The target is a TetR family transcriptional regulator from Actinomycetes.

Target sequence: MTARGTEETPAVPGLGGAAAPSDALGEQILDAAREQFMTFGLRRSTVDDVAKRARVSRVTVYRRIGNKDSLVSACLLREYRRFVMEVDEAVAELPTTEDRLVEGFAAVLRHIREHPLIGGLLRLEPETMLPFLTVESGPAFLAIRGYLAGRLREARRLEGLPESDPTPVAELMVRITVSFLLNPVSCFELDDDTQVRDFARRCLVPLLAA

Starting binder sequence: MRDDDDDDEEREEEEARSALQRFFLEVARLFMEEWGEHIEETGLDPETRRQFEDFRRRYEEWAREFERRRRRR

Predicted structure:
């Protein structure tokens, strides 16, 4: 962590419920929102529905989180942050790029399996979700690819491997991950970590040498 | 008689779509921040910096387009 504090990187808007130390109420509301959205989707869910599930008033939800747009965004961003943290924890102490790839992939598939908000919304509201995972995925896709390519480039440099442009490999990894999100049918059991790791070692690790 | 229900359903669809677009733009911004921090931690290779700045410019265009669409409502 740099000594520059938080002002150099803009904070995520929409998570502005800054009462974090005693923010059990905010977590309660977001838990209710997650359950509501997983059950009934985004379109048919209202702030009032979430308030009832959380056992708080509508005014409380508006005051702590905001309107429906803010509530949906905050809930999804919390899922995103949990996803990132889970992957980071899975790879944090691993010494090699190979091990990080294998465990990172396993962590991604485990998250899809065990915390299925995005997958559930895809099944409940495919017309709403599919564009953002396909034809309108450009912003997120390019950002994730650029980030991943940067990490691969540094890993190769630290391992003394020849320089090459890792962007094509990064693209394949993002596309493979999105493909499993969109369609979990597979030639191996996605809910069996041993098989997931074996797939990564046989099929993904060789891409690192490309 | 159910014209109000149809209008409400259309509004609900648009709110969901707008929230999702905002979410995916925020995901892109968060990865952009991580990308920038990684570049600073490992050094500013000119090619990597150029790729990052090209993406930042495109992200700003997407964000402006999102705001324009939202205001036309």
């Amino acid at each position: 962590m740099t000594a520059r504090g938080t002002e150099e990187t803009p904070a995520v808007p929409g998570l502005g419920g800054a009462a974090a130390p005693s923010d059990a109420l905010g977590e309660q509301i977001l838990d209710a929102a997650r359950e509501q959205f997983m059950t009934f989707g985004l379109r048919r869910s209202t702030v009032d529905d979430v308030a009832k599930r959380a056992r708080v008033s509508r005014v409380t939800v508006y005051r702590r989180i905001g309107n429906k747009d803010s509530l949906v965004s905050a809930c999804l961003l919390r899922e995103y942050r949990r996803f990132v943290m889970e992957v980071d924890e899975a790879v944090a102490e691993l010494p090699t790029t190979e091990d990080r790839l294998v465990e990172g992939f396993a962590a991604v598939l485990r998250h899809i399996r065990e915390h299925p908000l995005i997958g559930g919304l895809l099944r409940l509201e495919p017309e709403t979700m599919l564009p953002f995972l396909t034809v309108e995925s450009g912003p997120a896709f390019l950002a994730i690819r650029g980030y991943l390519a940067g990490r691969l480039r540094e890993a190769r440099r630290l391992e003394g491997l020849p320089e090459s442009d890792p962007t094509p490999v990064a693209e394949l990894m993002v596309r493979i991950t999105v493909s499993f999100l969109l369609n979990p049918v597979s030639c191996f059991e996605l809910d069996d970590d041993t098989q997931v790791r074996d797939f990564a070692r046989r099929c993904l690790v060789p891409l690192l040498a490309a | 008689m159910r014209d109000d229900d149809d209008d409400d359903e259309e509004r609900e669809e648009e709110e969901a779509r707008s929230a999702l677009q905002r979410f995916f733009l925020e995901v892109a911004r968060l990865f952009m921040e991580e990308w920038g921090e990684h570049i600073e931690e490992t050094g500013l290779d000119p090619e990597t910096r150029r790729q990052f700045e090209d993406f930042r410019r495109r992200y700003e265009e997407w964000a402006r387009e999102f705001e324009r669409r939202r205001r036309r409502r």

All structures and binding effects here are computed predictions, not measurements.

By the model's reckoning, the E13→R + L25→V + Q51→L + F55→Y variant is a far weaker binder than the starting design, our first reference. On the binder's second helix, F55 rests against target L142 and A143, whereas Y55 hydrogen-bonds to target R145 and meets G146. Binder R13 only grazes target R43, V25 loses target P139, and position 51 stays uninvolved. The pose shifts, and lost nonpolar contact may explain the decline.

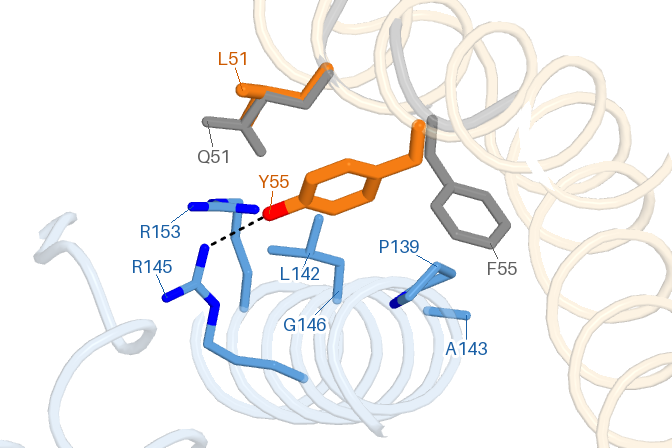
Binder F55→Y and Q51→L near target L142, A143, R145 and G146, with old side chains gray, new ones orange and target residues blue. In every panel, a dashed line is a polar contact in that particular model; the discussion ignores those that don't recur across predictions.

E12→D + R22→Y + A28→M + E33→L in the binder: likely a much poorer binder than the reference. Position 22 trades a salt bridge with target D69 for contact with L15 and S73, while the larger binder M28 reaches target A140. Elsewhere, binder F23, F24 and L25 lose target Y80, L133 and P139, respectively, suggesting that the added bulk unsettles neighboring packing.

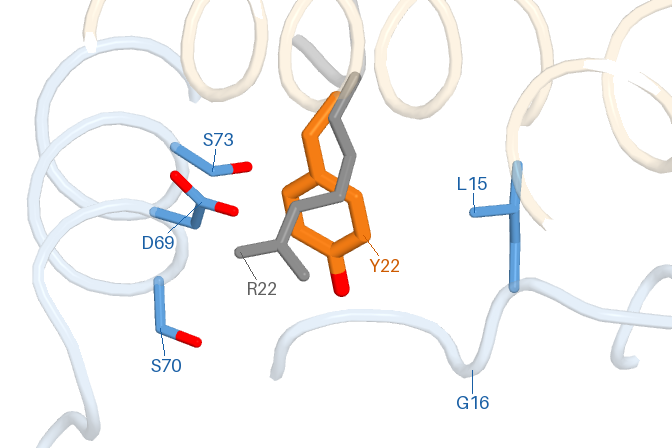
Binder R22→Y with target L15, D69 and S73.

The likely effect of E13→Q + L20→V + R29→N + Q51→W is that binding gets weaker. Binder L20, on the first helix, nestles among target L42, T128, M129 and F132; the shorter valine keeps only M129 and F132. Binder W51 gains target G146 as the pose shifts, but this apparently does not compensate.

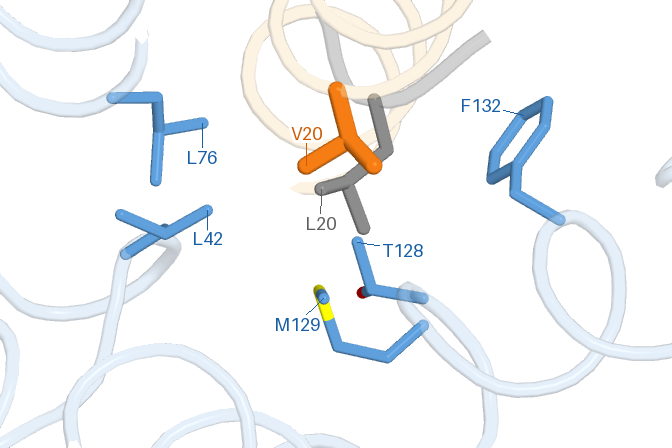
Binder L20→V with target L42, T128, M129 and F132.

R17→Y + L20→R + F24→N + E26→N likely disfavors complex formation, and strongly. Binder positions 17, 20 and 24 all touch target F132 in the reference, yet none of their replacements holds a steady contact. The binder adopts a different pose, its N26 hydrogen-bonding to target S70 and the I65 backbone. Charged or polar groups at 20 and 24 probably suit the hydrophobic patch poorly.

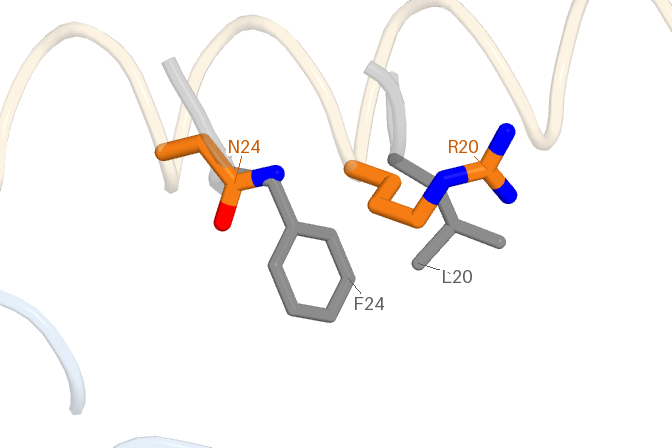
Binder L20→R and F24→N, with the old binder laid onto the new pose.

By the model's reckoning, R22→D + F23→R + W35→Y + E37→F gives a far weaker binder than the reference. No reliable pose emerges, so only the old contacts offer clues. Binder D22 would put an acid beside target D69, and binder R23 would bring charge to where phenylalanine lies against target L76, L77 and Y80.

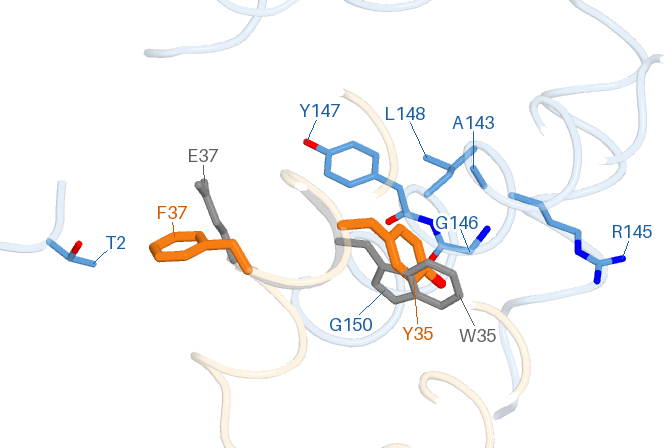
Binder W35→Y and E37→F laid onto the reference pose, near target G146 and Y147.

E13→A + A19→K + R29→Q + F55→P in the binder: likely far poorer binding than the reference. Again the binder cannot be placed with confidence. Lysine may crowd the spot where its small A19 meets target D69 and V72, while proline removes the ring at 55 and could distort the second helix.

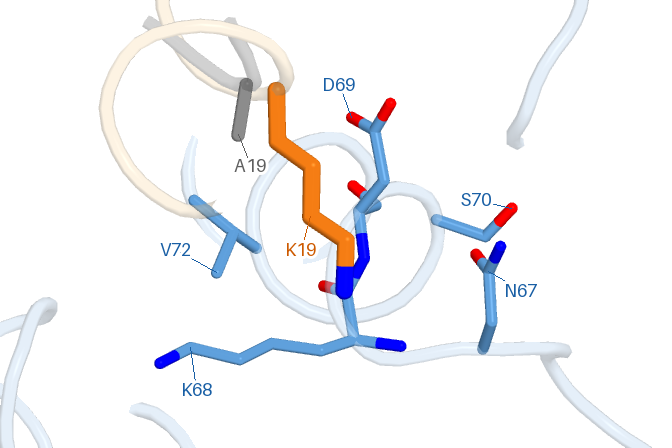
Binder A19→K laid onto the reference pose, near target K68, D69 and V72.

The likely effect of E9→L + F23→A + R29→K + E33→R is that binding gets much weaker. In a shifted pose, binder A23 touches target V72, S73 and L76 but misses L77 and Y80, which the ring reaches. Binder R33 also approaches the similarly charged target R81. Both the missing bulk and the repulsion could contribute.

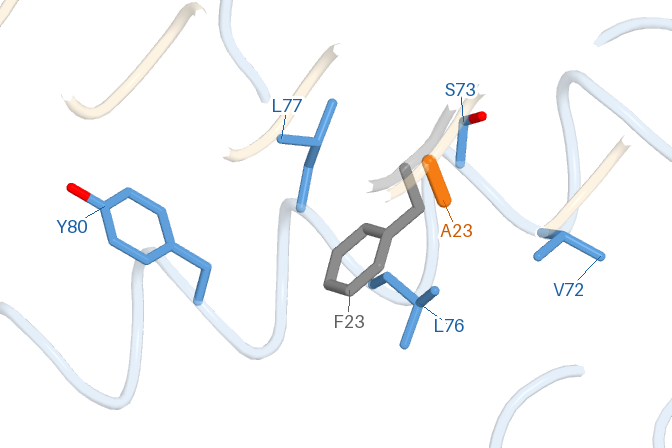
Binder F23→A with target V72, S73, L76, L77 and Y80.

R17→L + F24→L + L25→V + F31→R likely disfavors complex formation. Binder R31 retains the phenylalanine's target neighbors, Y80, A143, I144 and Y147, and adds a hydrogen bond to Y80. Partly burying its charge may cost more than that bond returns. Binder L24 also exchanges target L133 for E136 and A140, and binder V25 loses target P139.

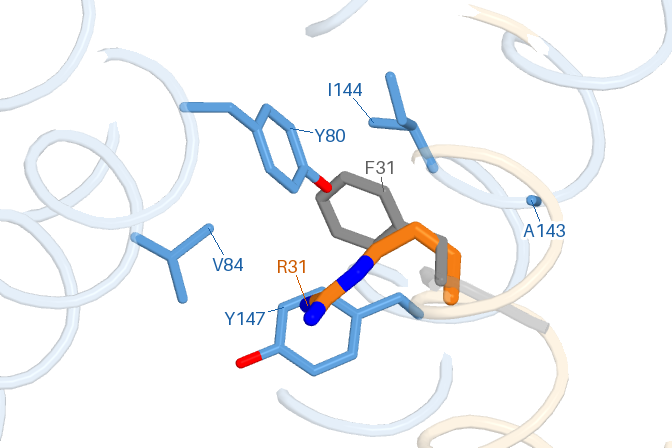
Binder F31→R with target Y80, A143, I144 and Y147.

By the model's reckoning, the E12→R + E26→L + E37→A + A63→V variant is a stronger binder than the reference. Where binder E26 touches target L77, leucine also reaches L15 and A18 in the target's N-terminal loop. Binder V63 newly meets L15 too, and binder R22 and E67 gain hydrogen bonds to that loop's backbone. Binder R12 settles against target R43, while position 37 still has no steady contact. Holding the loop from both helices plausibly explains the gain, though no replacement is tested alone. This variant becomes the reference.

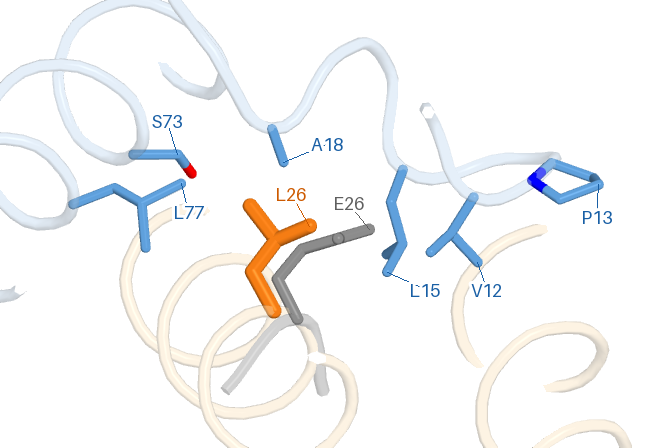
Binder E26→L with target L15, A18 and L77.

E13→K + E34→D + W62→F + E67→M in the binder: likely a much poorer binder than the new reference. Binder W62 spans target G138, P139 and L142, but the smaller phenylalanine covers only P139. Binder K13 turns a salt bridge with target R43 into a meeting of like charges, although it pairs with target E127. Binder M67 gives up the hydrogen bond to target G14.

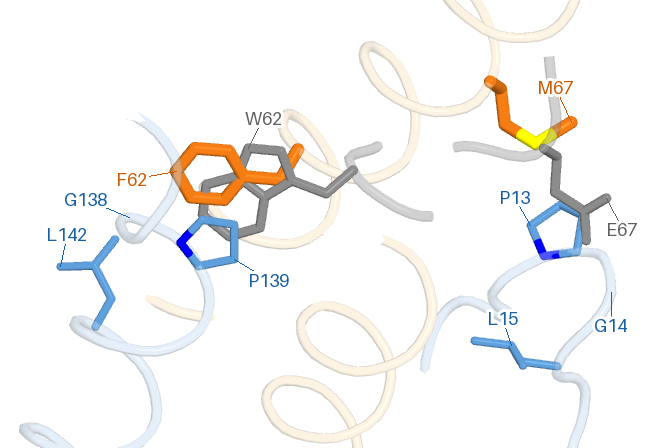
Binder W62→F and E67→M with target P13, G14, G138, P139 and L142.

The likely effect of R12→K + V27→W + F31→L + T42→Y is that binding gets neither stronger nor weaker. Binder W27 keeps target Y80 and adds A140 and I144, while binder Y42 hydrogen-bonds to target E154. However, binder positions 23 and 31 both lose target Y80. Gains and losses seem to cancel, and the reference stays.

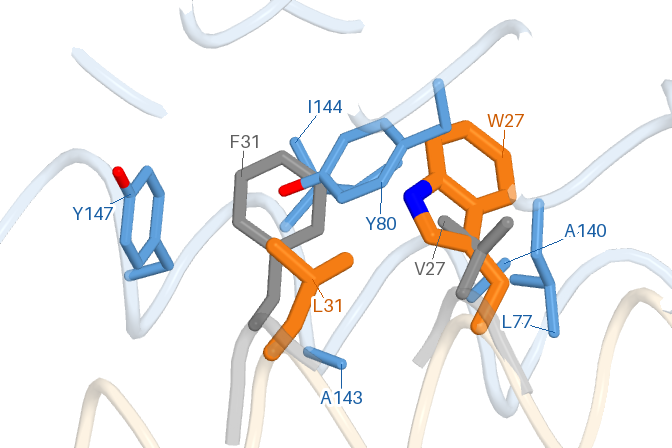
Binder F31→L and V27→W with target Y80, A140, I144 and Y147.

R17→H + L30→E + E34→A + H38→F likely favors complex formation. Binder H17 keeps target F132 and adds a hydrogen bond to E136; binder E30 keeps target Y80 and adds a salt bridge to R81. Binder A34 still touches target Y147, and binder F38 lies along target G150, R151 and E154 without the histidine's hydrogen bonds. Adding matched polar pairs while preserving packing may be what helps. All these replacements carry forward into the new reference.

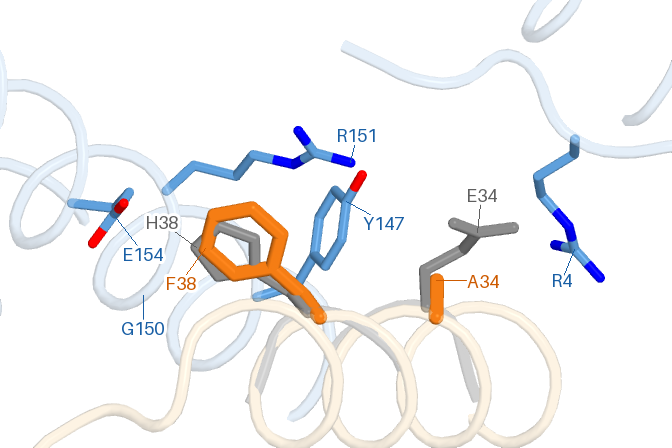
Binder H38→F and E34→A with target Y147, G150, R151 and E154.

By the model's reckoning, E15→P + R22→K + A34→L + F66→Y gives a weaker binder than the reference. Binder K22 still touches target L15 but lacks the arginine's hydrogen bonds to that residue's backbone and to target S70. Binder R12 and E13 lose their packing against target R43, perhaps because proline disturbs the first helix. Positions 34 and 66 keep their partners.

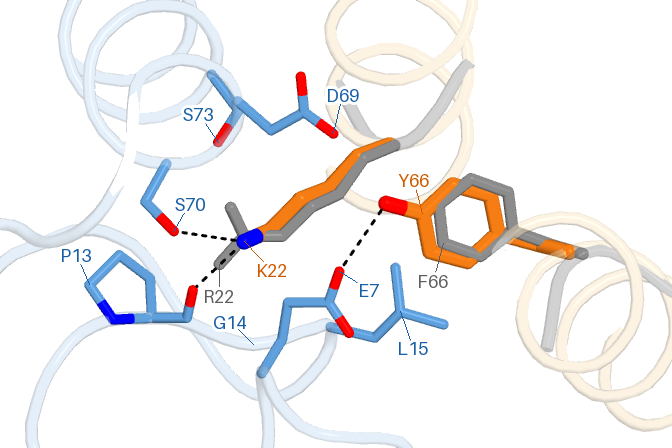
Binder R22→K and F66→Y with target L15, S70 and S73.

R12→D + H17→N + L20→N + E67→D in the binder: likely a far poorer binder than the reference. Binder N20 hydrogen-bonds to the target's T128 backbone but loses L42 and M129, again suggesting a need for leucine's nonpolar reach. Binder N17 and D67 lose hydrogen bonds to target E136 and G14, respectively, and binder D12 scarcely reaches target R43.

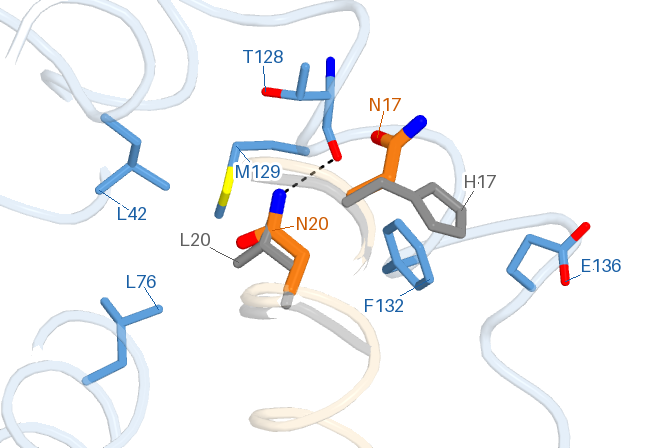
Binder L20→N and H17→N with target L42, T128, M129, F132 and E136.

The likely effect of E15→R + R22→H + L44→H + E67→A is that binding stays about the same. Binder H22 preserves the hydrogen bond to the target's L15 backbone and bonds to S73 in place of S70. Binder H44 loses target G150 and E154, and binder A67 touches target G14 without a hydrogen bond, so those interactions may be dispensable. The reference is kept.

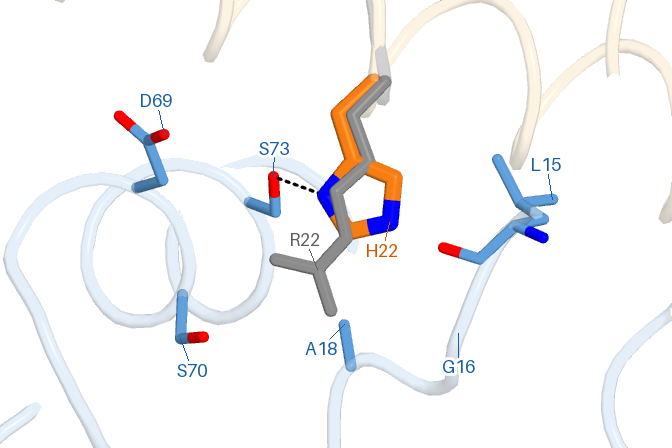
Binder R22→H with target L15, S70 and S73.

The best design overall carries E12→R + R17→H + E26→L + L30→E + E34→A + E37→A + H38→F + A63→V. Its interface is confidently modeled, and it is predicted to bind far better than the start.

Final binder sequence: MRDDDDDDEERREEEAHSALQRFFLLVAREFMEAWGAFIEETGLDPETRRQFEDFRRRYEEWVREFERRRRRR

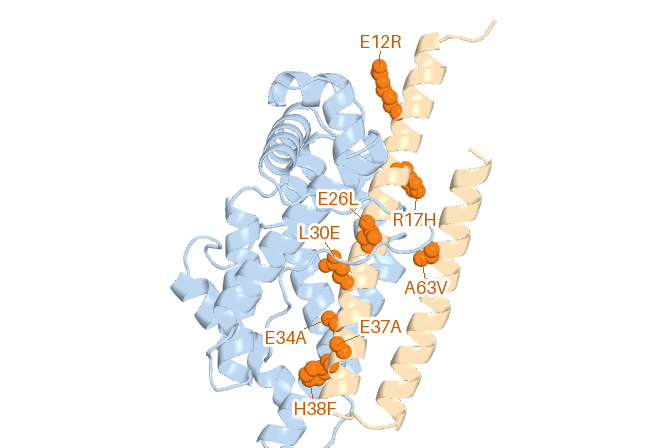
The final complex, with the target pale blue, the binder pale orange and side chains that differ from the start as orange spheres.

Because replacements come in groups, the preferences of single positions are inferences. The predictions favor a hydrophobic face on the binder's first helix: L20 and F24 around target F132, F23 against target L76, L77 and Y80, and phenylalanine, or possibly leucine, at 31 against target I144 and Y147. On the second helix, they favor the large rings of F55 and W62 along the target stretch from G138 to A143.

Around this core, they favor nonpolar binder residues at 26 and 63 to hold target L15, with arginine or histidine at 22 to bond to its backbone. Binder E13, H17 and E30 supply polar partners for target R43, E136 and R81, respectively. The predictions argue against shrinking 20, 23 or 62, putting charged or polar groups in the hydrophobic core, introducing proline into either helix, and placing positive charge at 13 or 33, near the target's arginines.